Client: The target is a metal-sulfur cluster biosynthetic enzyme from Spirochaetia, possibly just one domain of it.

Target sequence: MSDETQNPQIDASAEPSAPESAPASGSTEASGPSAPGSQTETIDQIWKEIGTVADPEIGIAITELGLVYDVQLDGDRALVTMTLTSMGCPVGPQIQTAVHGACLRVEGIEDAEVEIVFSPPWNPREMASEEAQMMLGIY

Starting nanobody, numbered sequentially: QVQLQESGGGLVQAGGSLRLSCAASGSIFEIYNVGWYRQAPGKQRELVAVIRIRGPDYADSVKGRFTISRDNAKNTVYLQMDSLRPEDTAVYYCNAVPRTRPGLEYWGQGTQVTVSS

A model of the two together, with the target as the first chain:
């Protein structure tokens, strides 16, 4: 990986380098189904598609709200861990279904598991993007 | 802002053990995936282990020998390294990556681990 932005020799790193190579590229990656595909690219595409899903009560993308806690792959199966703005959210199943559909739009993904968790509890001051915090009226 | 400080590196004979610590300046486990990378001279940095929300994940080369763990009260992540080999010689870096994208990631300064034969 020749991206100068991901090693500590740049010190405070000019860009917060995701290990975009997922240098942890281990043996668990799906081989070959991703078009220019590494597992990192597939995970990035899943994040992009999930980012089209908005909380229908708030109207802000769930990724901007910080509701998506992780995206992993198990072969061609996406594993999404996420939360809701509250434990009693009546639109939770609708969001889950939308996230599941978003994962399936990604080339090479044949299935998705979307798990709702409430630990850690959602904290928008720490988890939502600056833009989402402004839209929510918190700073 | 997360600041990370590693400790516990040193010189050890092959077959020995070390425990690395990564102390964070703030609460990190609620919003970050935290883990360890290493870089040997002339090689690219590689993932060693990471604590994700679904649990720990390990590089194949260390599976069964290294254990990552955390102490939430101390805001600290540990890497227990057993059955060390000369090939484990590297600078080990702690890393914290926010779960949301685009990822802002934070790195420690690194701690040297040297395994002599």
């Amino acid at each position: 990986m020749s991206d100068e932005t991901q090693n500590p020799q740049i010190d405070a790193s000019a860009e917060p380098s995701a290990p975009e190579s997922a240098p942890a590229s281990g043996s668990t990656e799906a081989s070959g189904p991703s078009a220019p595909g590494s597992q990192t690219e597939t995970i990035d595409q899943i994040w992009k598609e999930i980012g089209t899903v908005a909380d229908p009560e708030i109207g802000i993308a769930i990724t901007e709200l910080g509701l998506v806690y992780d995206v992993q792959l198990d072969g061609d199966r996406a594993l999404v861990t996420m939360t809701l703005t509250s434990m009693g959210c009546p639109v939770g199943p609708q969001i889950q279904t939308a996230v599941h559909g978003a994962c399936l739009r990604v080339e090479g993904i044949e299935d998705a598991e979307v798990e709702i968790v409430f630990s850690p509890p959602w904290n928008p001051r720490e988890m939502a993007s600056e833009e989402a915090q402004m839209m929510l009226g918190i700073y | 802002q997360v600041q990370l400080q590693e400790s516990g590196g040193g010189l050890v004979q092959a077959g020995g053990s070390l425990r690395l610590s990564c102390a964070a300046s703030g609460s990190i486990f609620e919003i970050y995936n935290v883990g360890w990378y290493r870089q040997a001279p002339g090689k690219q940095r590689e993932l060693v282990a990471v604590i994700r929300i679904r649990g720990p994940d390990y590089a194949d080369s260390v599976k069964g020998r290294f254990t990552i763990s955390r102490d939430n009260a101390k805001n600290t992540v540990y890497l227990q390294m057993d059955s060390l080999r000369p090939e484990d010689t590297a600078v080990y870096y702690c890393n914290a990556v926010p779960r949301t994208r685009p990822g802002l990631e934070y790195w420690g300064q690194g701690t040297q681990v040297t395994v002599s034969s």

Consultant: All structures and binding effects discussed here are predicted by computer, not measured in a laboratory.

Client: The first step is I53R. The binder's Ile53, in CDR2, packs against the target's Tyr69, Asp70 and Thr81. What happens?

Consultant: The variant is far less likely to bind, by the model, and has no reliable pose. Arginine might seem a good partner for Asp70, but this strand surface probably needs a compact hydrophobic side chain. Ile53 stays.

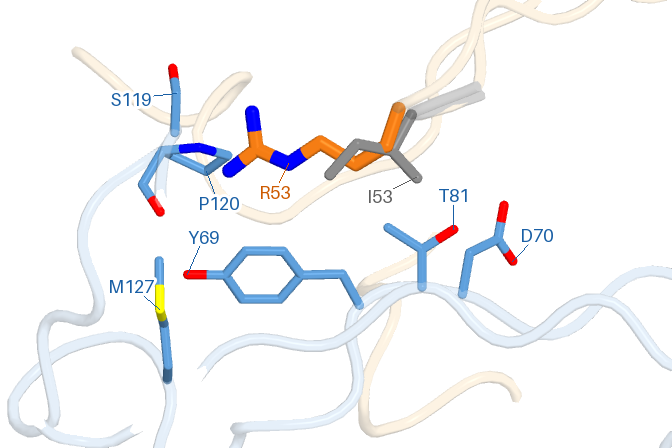
Close-up of I53R with target Tyr69, Asp70 and Thr81, showing the old side chain in gray, the new one in orange and target residues in blue. These views use one predicted model apiece and draw its polar contacts as dashes; the description keeps to bonds found in a majority of the models.

Client: What about E30M? Glu30, in CDR1, rests against the target's loop residue Pro120.

Consultant: It ranks worse, and its placement is uncertain. Methionine could in principle pack on a proline ring, so that contact does not explain the loss.

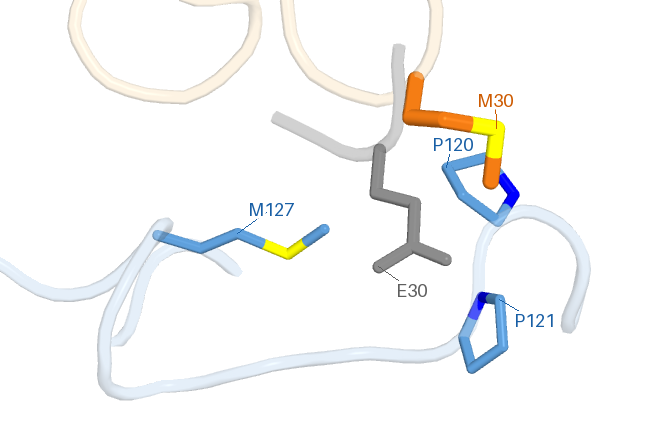
E30M beside target Pro120, Pro121 and Met127.

Client: Next is R101Q+E105L, in CDR3. Arg101 forms a salt bridge with the target's Asp44 and packs on Trp47, while Glu105 has no lasting contact.

Consultant: This is expected to be a much weaker binder, with no dependable pose. Glutamine lacks the charge for a salt bridge, a plausible cause, but this step cannot separate the two substitutions.

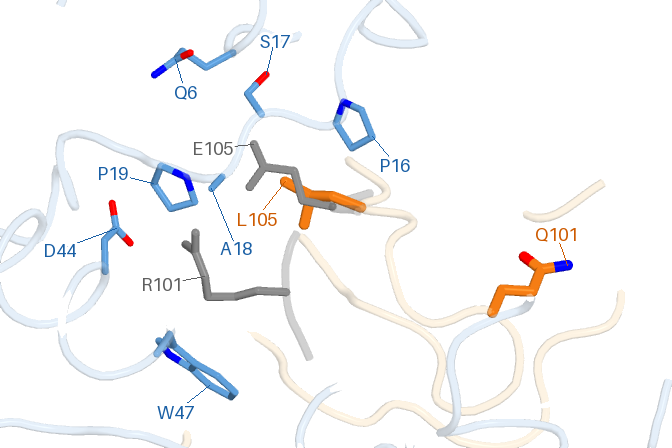
R101Q+E105L, with target residues including Asp44 and Trp47.

Client: How does P102L fare? Pro102, also in CDR3, makes no steady contact with the target.

Consultant: It ranks far better and becomes the incumbent. The nanobody takes a different pose, with Leu102 packing on the target's Glu64, Ala128 and Ser129. Leucine probably covers surface that proline could not reach, and removing the proline ring may also let the loop settle differently.

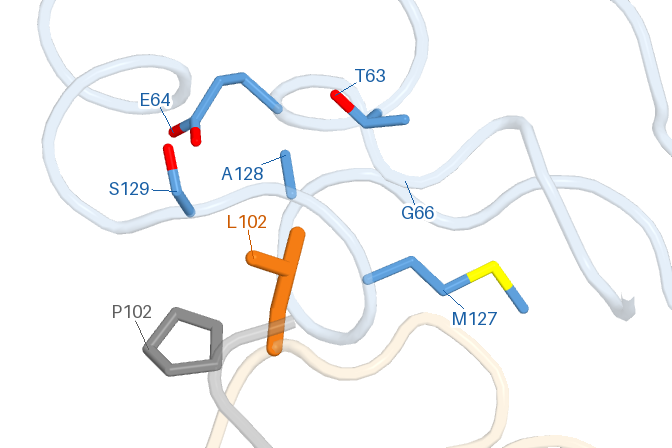
P102L among target Glu64, Ala128 and Ser129.

Client: On that incumbent, consider R101V. Arg101 still pairs with the target's Asp44 and lies against Trp47.

Consultant: The substitution is computed to be strongly unfavorable, and no convincing pose emerges. This time position 101 changes alone, so the loss belongs to it. Arginine likely does two jobs on this helix, offering charge to the aspartate and a long side chain to the aromatic ring. Valine has neither the charge nor the reach.

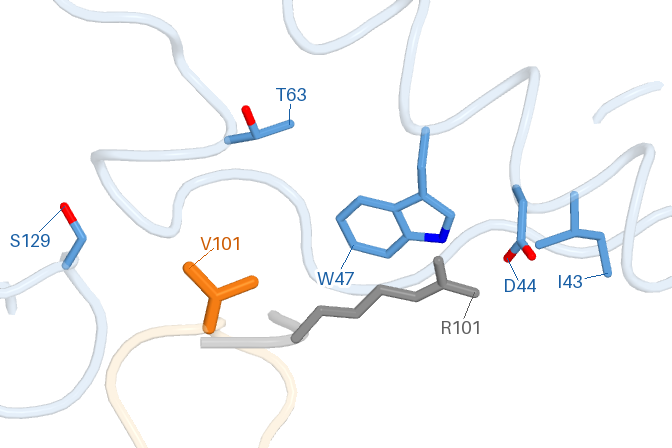
R101V near target Asp44 and Trp47.

Client: And E30K, where the glutamate touches the target's Pro120?

Consultant: It ranks worse than the incumbent. In a different pose, Lys30 forms a salt bridge with the target's Glu126. An exposed ion pair may be worth little, since both partners must give up water to form it, though the cause of the loss is unclear.

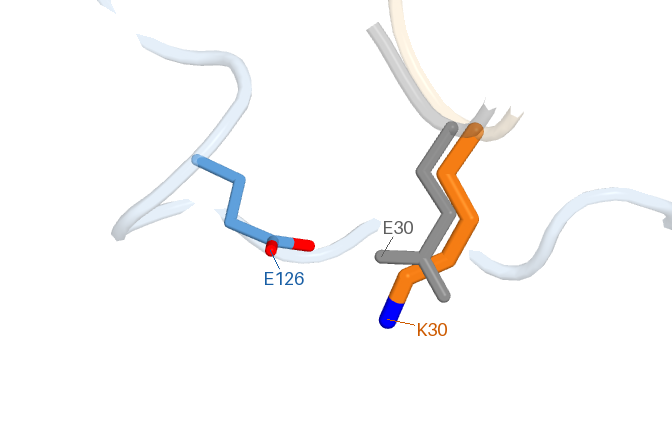
E30K with target Glu126.

Client: Then comes I53S. In the incumbent, Ile53 touches the target's Pro120 as well as Tyr69, Asp70 and Thr81.

Consultant: By the model, binding is much less likely, and the pose is unresolved. Small, polar serine presumably leaves this surface uncovered. Together with the arginine result, that points to a need for close hydrophobic packing.

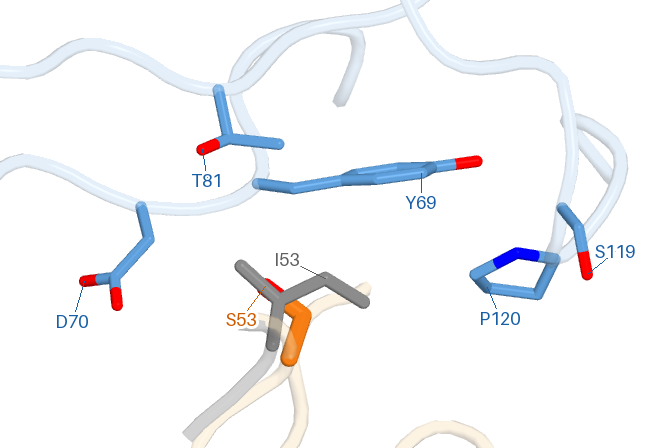
I53S facing target Tyr69, Asp70, Thr81 and Pro120.

Client: What does R54Y do? Arg54, in CDR2, hydrogen-bonds to the target's Thr81 and makes a salt bridge with Glu115.

Consultant: A far weaker binder is expected, with no trustworthy placement. Tyrosine can donate a hydrogen bond, but its rigid, neutral ring probably suits these acidic strands less well than a flexible, positively charged side chain.

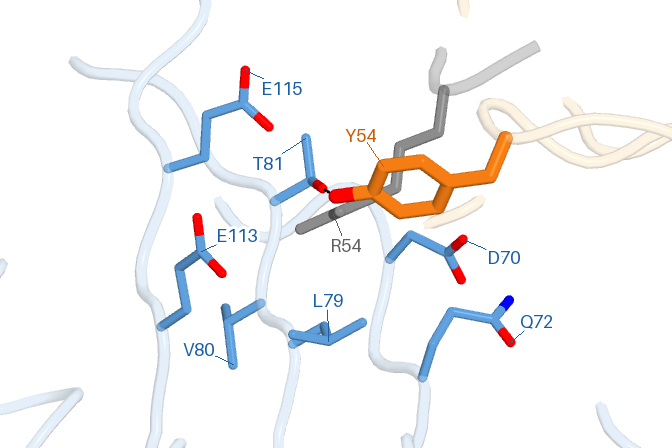
R54Y near target Thr81, Glu113 and Glu115.

Client: The next step is V97E+E105Q. Neither of these CDR3 residues touches the target consistently.

Consultant: The pair ranks better, and both join Leu102 in the incumbent. The pose changes, yet neither Glu97 nor Gln105 gains a steady contact. Moving a negative charge may influence the shape of the loop, but the contacts offer no explanation, and neither substitution can be credited alone.

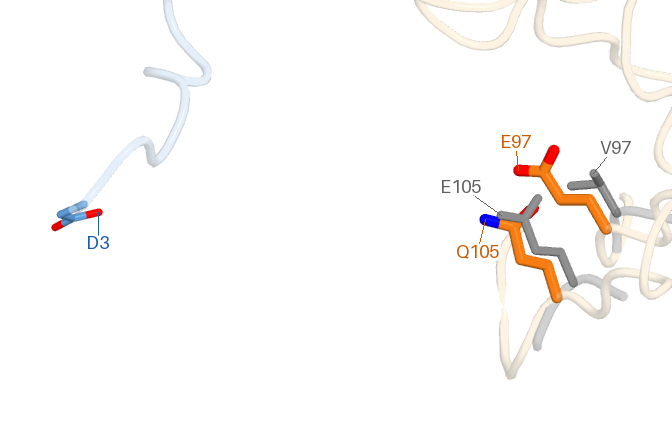
V97E+E105Q, shown with target Asp3.

Client: How does E30K do on this new background? Glu30 still sits against the target's Pro120.

Consultant: Again it is computed to be unfavorable. The pose shifts, and Lys30 packs on Pro120 as the glutamate did. Glutamate has now outranked both methionine and lysine, for reasons the contacts do not reveal. An acidic target evidently does not reward positive charge everywhere.

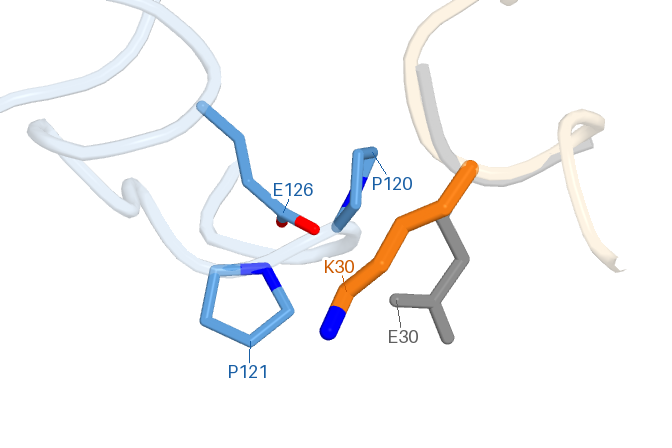
E30K near target Pro120, Pro121 and Glu126.

Client: What about L102F? Leu102 packs on the target's Glu64, Ala128 and Ser129.

Consultant: That ranks far worse. With the pose shifted, Phe102 keeps Glu64 and Ser129 and reaches Thr63, but loses Ala128. The site seems to select for shape, with branched leucine fitting better than either proline or a broad, flat ring.

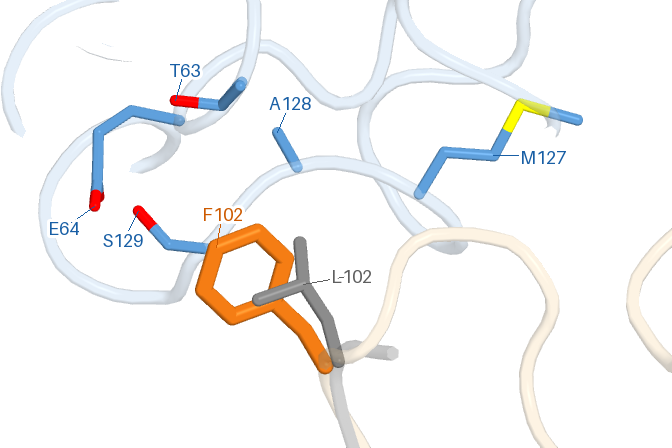
L102F among target Thr63, Glu64, Ala128 and Ser129.

Client: Now take E30S+R101Q. Glu30 contacts the target's Pro120, and Arg101 engages Asp44 and Trp47.

Consultant: The model makes this variant much less likely to bind and cannot place it with confidence. Every variant lacking Arg101 has fallen sharply, so that loss could be enough. Replacing Glu30 has also been costly, however, and the share of each is unknown.

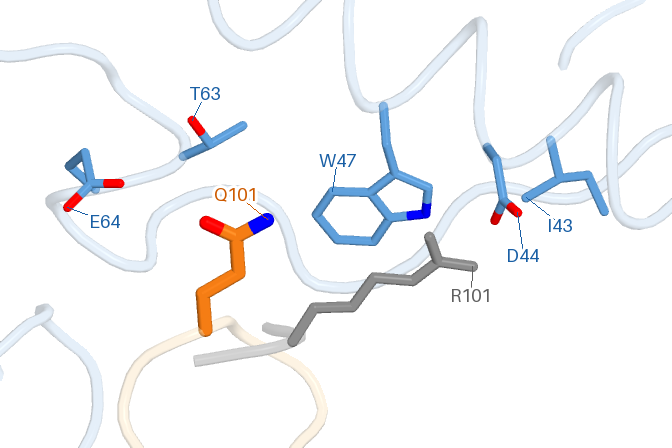
R101Q beside target Asp44 and Trp47.

Client: What happens with I53L? The isoleucine lies on the target's Tyr69, Asp70, Thr81 and Pro120.

Consultant: It is expected to be a much weaker binder. Leu53 keeps Tyr69, Asp70 and Thr81 but loses Pro120 as the pose shifts. Its backbone and the binder's Asn33 both gain hydrogen bonds to Asp70, while the binder's Ile31 loses its packing on the target's Glu126 and Met127.

Leucine matches isoleucine in size but branches farther from the backbone. That difference may reseat the nanobody, at a cost the new hydrogen bonds do not repay.

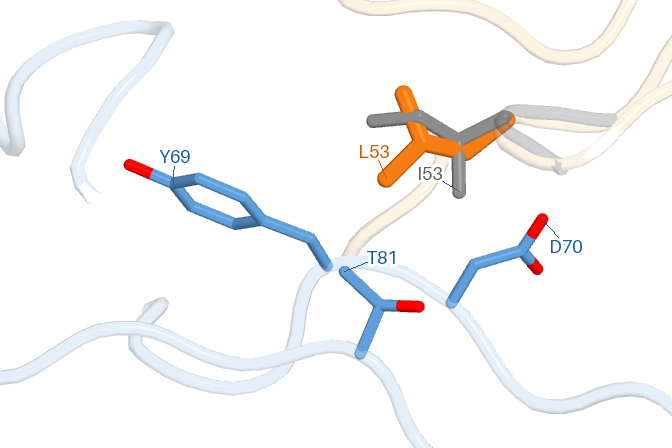
I53L against target Tyr69, Asp70 and Thr81.

Client: Next is R99M. Arg99, in CDR3, packs on the target's Tyr69.

Consultant: The substitution is computed to be favorable and enters the incumbent. Met99 packs on both Tyr69 and Pro120, and in the shifted pose the binder's Thr100 also reaches Tyr69. The binder's Glu30 and Ile53 lose touch with Pro120. Arg99 had no salt bridge to give up, so a flexible nonpolar chain probably serves these rings better.

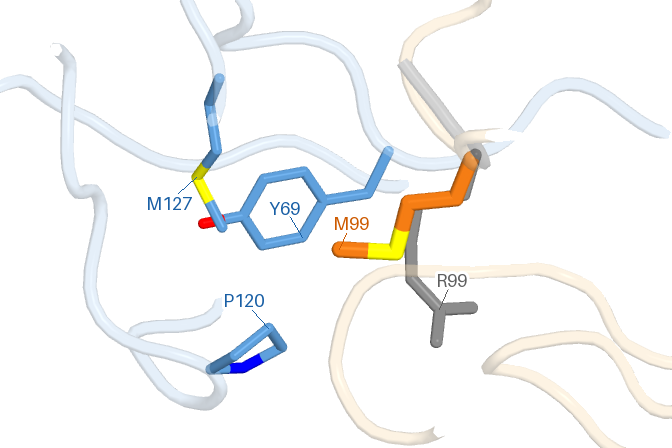
R99M with target Tyr69, Pro120 and Met127.

Client: And R54K? Arg54 retains its hydrogen bond to the target's Thr81 and its salt bridge with Glu115.

Consultant: It ranks about the same, so the incumbent keeps arginine. The pose shifts, and Lys54 preserves the salt bridge without the Thr81 bond. Set beside the tyrosine result, this suggests that a long, positively charged side chain matters more than that hydrogen bond.

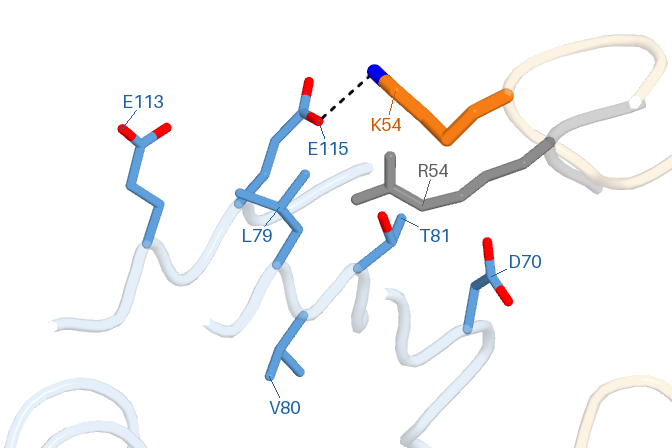
R54K near target Thr81, Glu113 and Glu115.

Client: What about I53L+G103Y? Ile53 packs on the target's Tyr69, Asp70 and Thr81, while Gly103, in CDR3, has no stable contact.

Consultant: The combination ranks far worse. Tyr103 packs on the target's Glu126 and Met127 and hydrogen-bonds to Gln133 and the backbone of Ala128. In the shifted pose, Leu53 trades Asp70 for Pro120, and the binder's Thr100 loses Tyr69. I53L was already very costly alone and may be responsible again. The effect of Tyr103 by itself remains unknown, despite its new contacts.

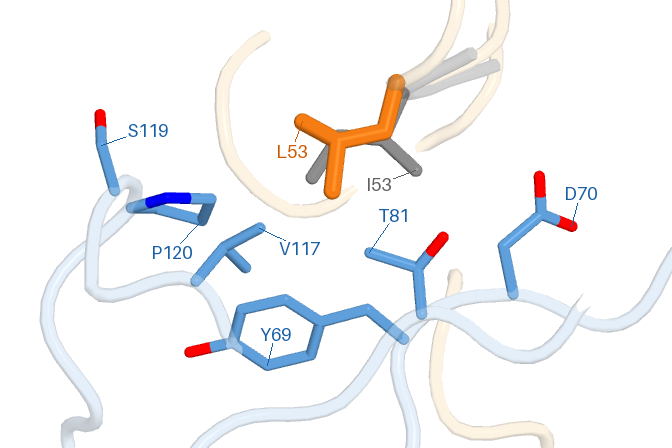
I53L with target Tyr69, Asp70, Thr81 and Pro120.

Client: Which design comes out best overall?

Consultant: The one carrying V97E+R99M+P102L+E105Q. It is expected to be a far stronger binder than the starting nanobody, and its interface is predicted with confidence.

Final sequence: QVQLQESGGGLVQAGGSLRLSCAASGSIFEIYNVGWYRQAPGKQRELVAVIRIRGPDYADSVKGRFTISRDNAKNTVYLQMDSLRPEDTAVYYCNAEPMTRLGLQYWGQGTQVTVSS

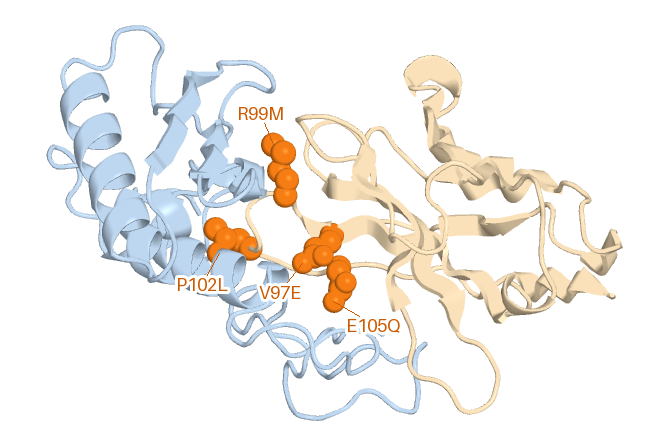
The whole final complex, with the target in pale blue, the binder in pale orange and side chains that differ from the start as orange spheres.

Client: So what does this target want from a binder?

Consultant: The predictions favor closely fitted hydrophobic side chains flanked by positive charges. The binder's Ile53 covers the strand surface at the target's Tyr69, Asp70 and Thr81, Met99 lies on Tyr69 and Pro120, and Leu102 fits against Glu64, Ala128 and Ser129. For charge, they favor arginine at 101, facing the target's Asp44 and Trp47, and arginine or lysine at 54, facing Glu115.

Other binder residues contribute contacts but were never varied. Ile31 packs on the target's Pro120, Glu126 and Met127, Arg52 pairs with Asp70 and touches Gln72, and Thr100 rests on Gly66 and Tyr69. The predictions also favor keeping Glu30 and the Glu97 and Gln105 pair, without an evident structural reason.

They argue against replacing Arg101, putting tyrosine at 54 or phenylalanine at 102, and exchanging Ile53 for arginine, serine or even leucine. A new salt bridge or hydrogen bond is no assurance of better predicted binding here, particularly when existing packing is disturbed.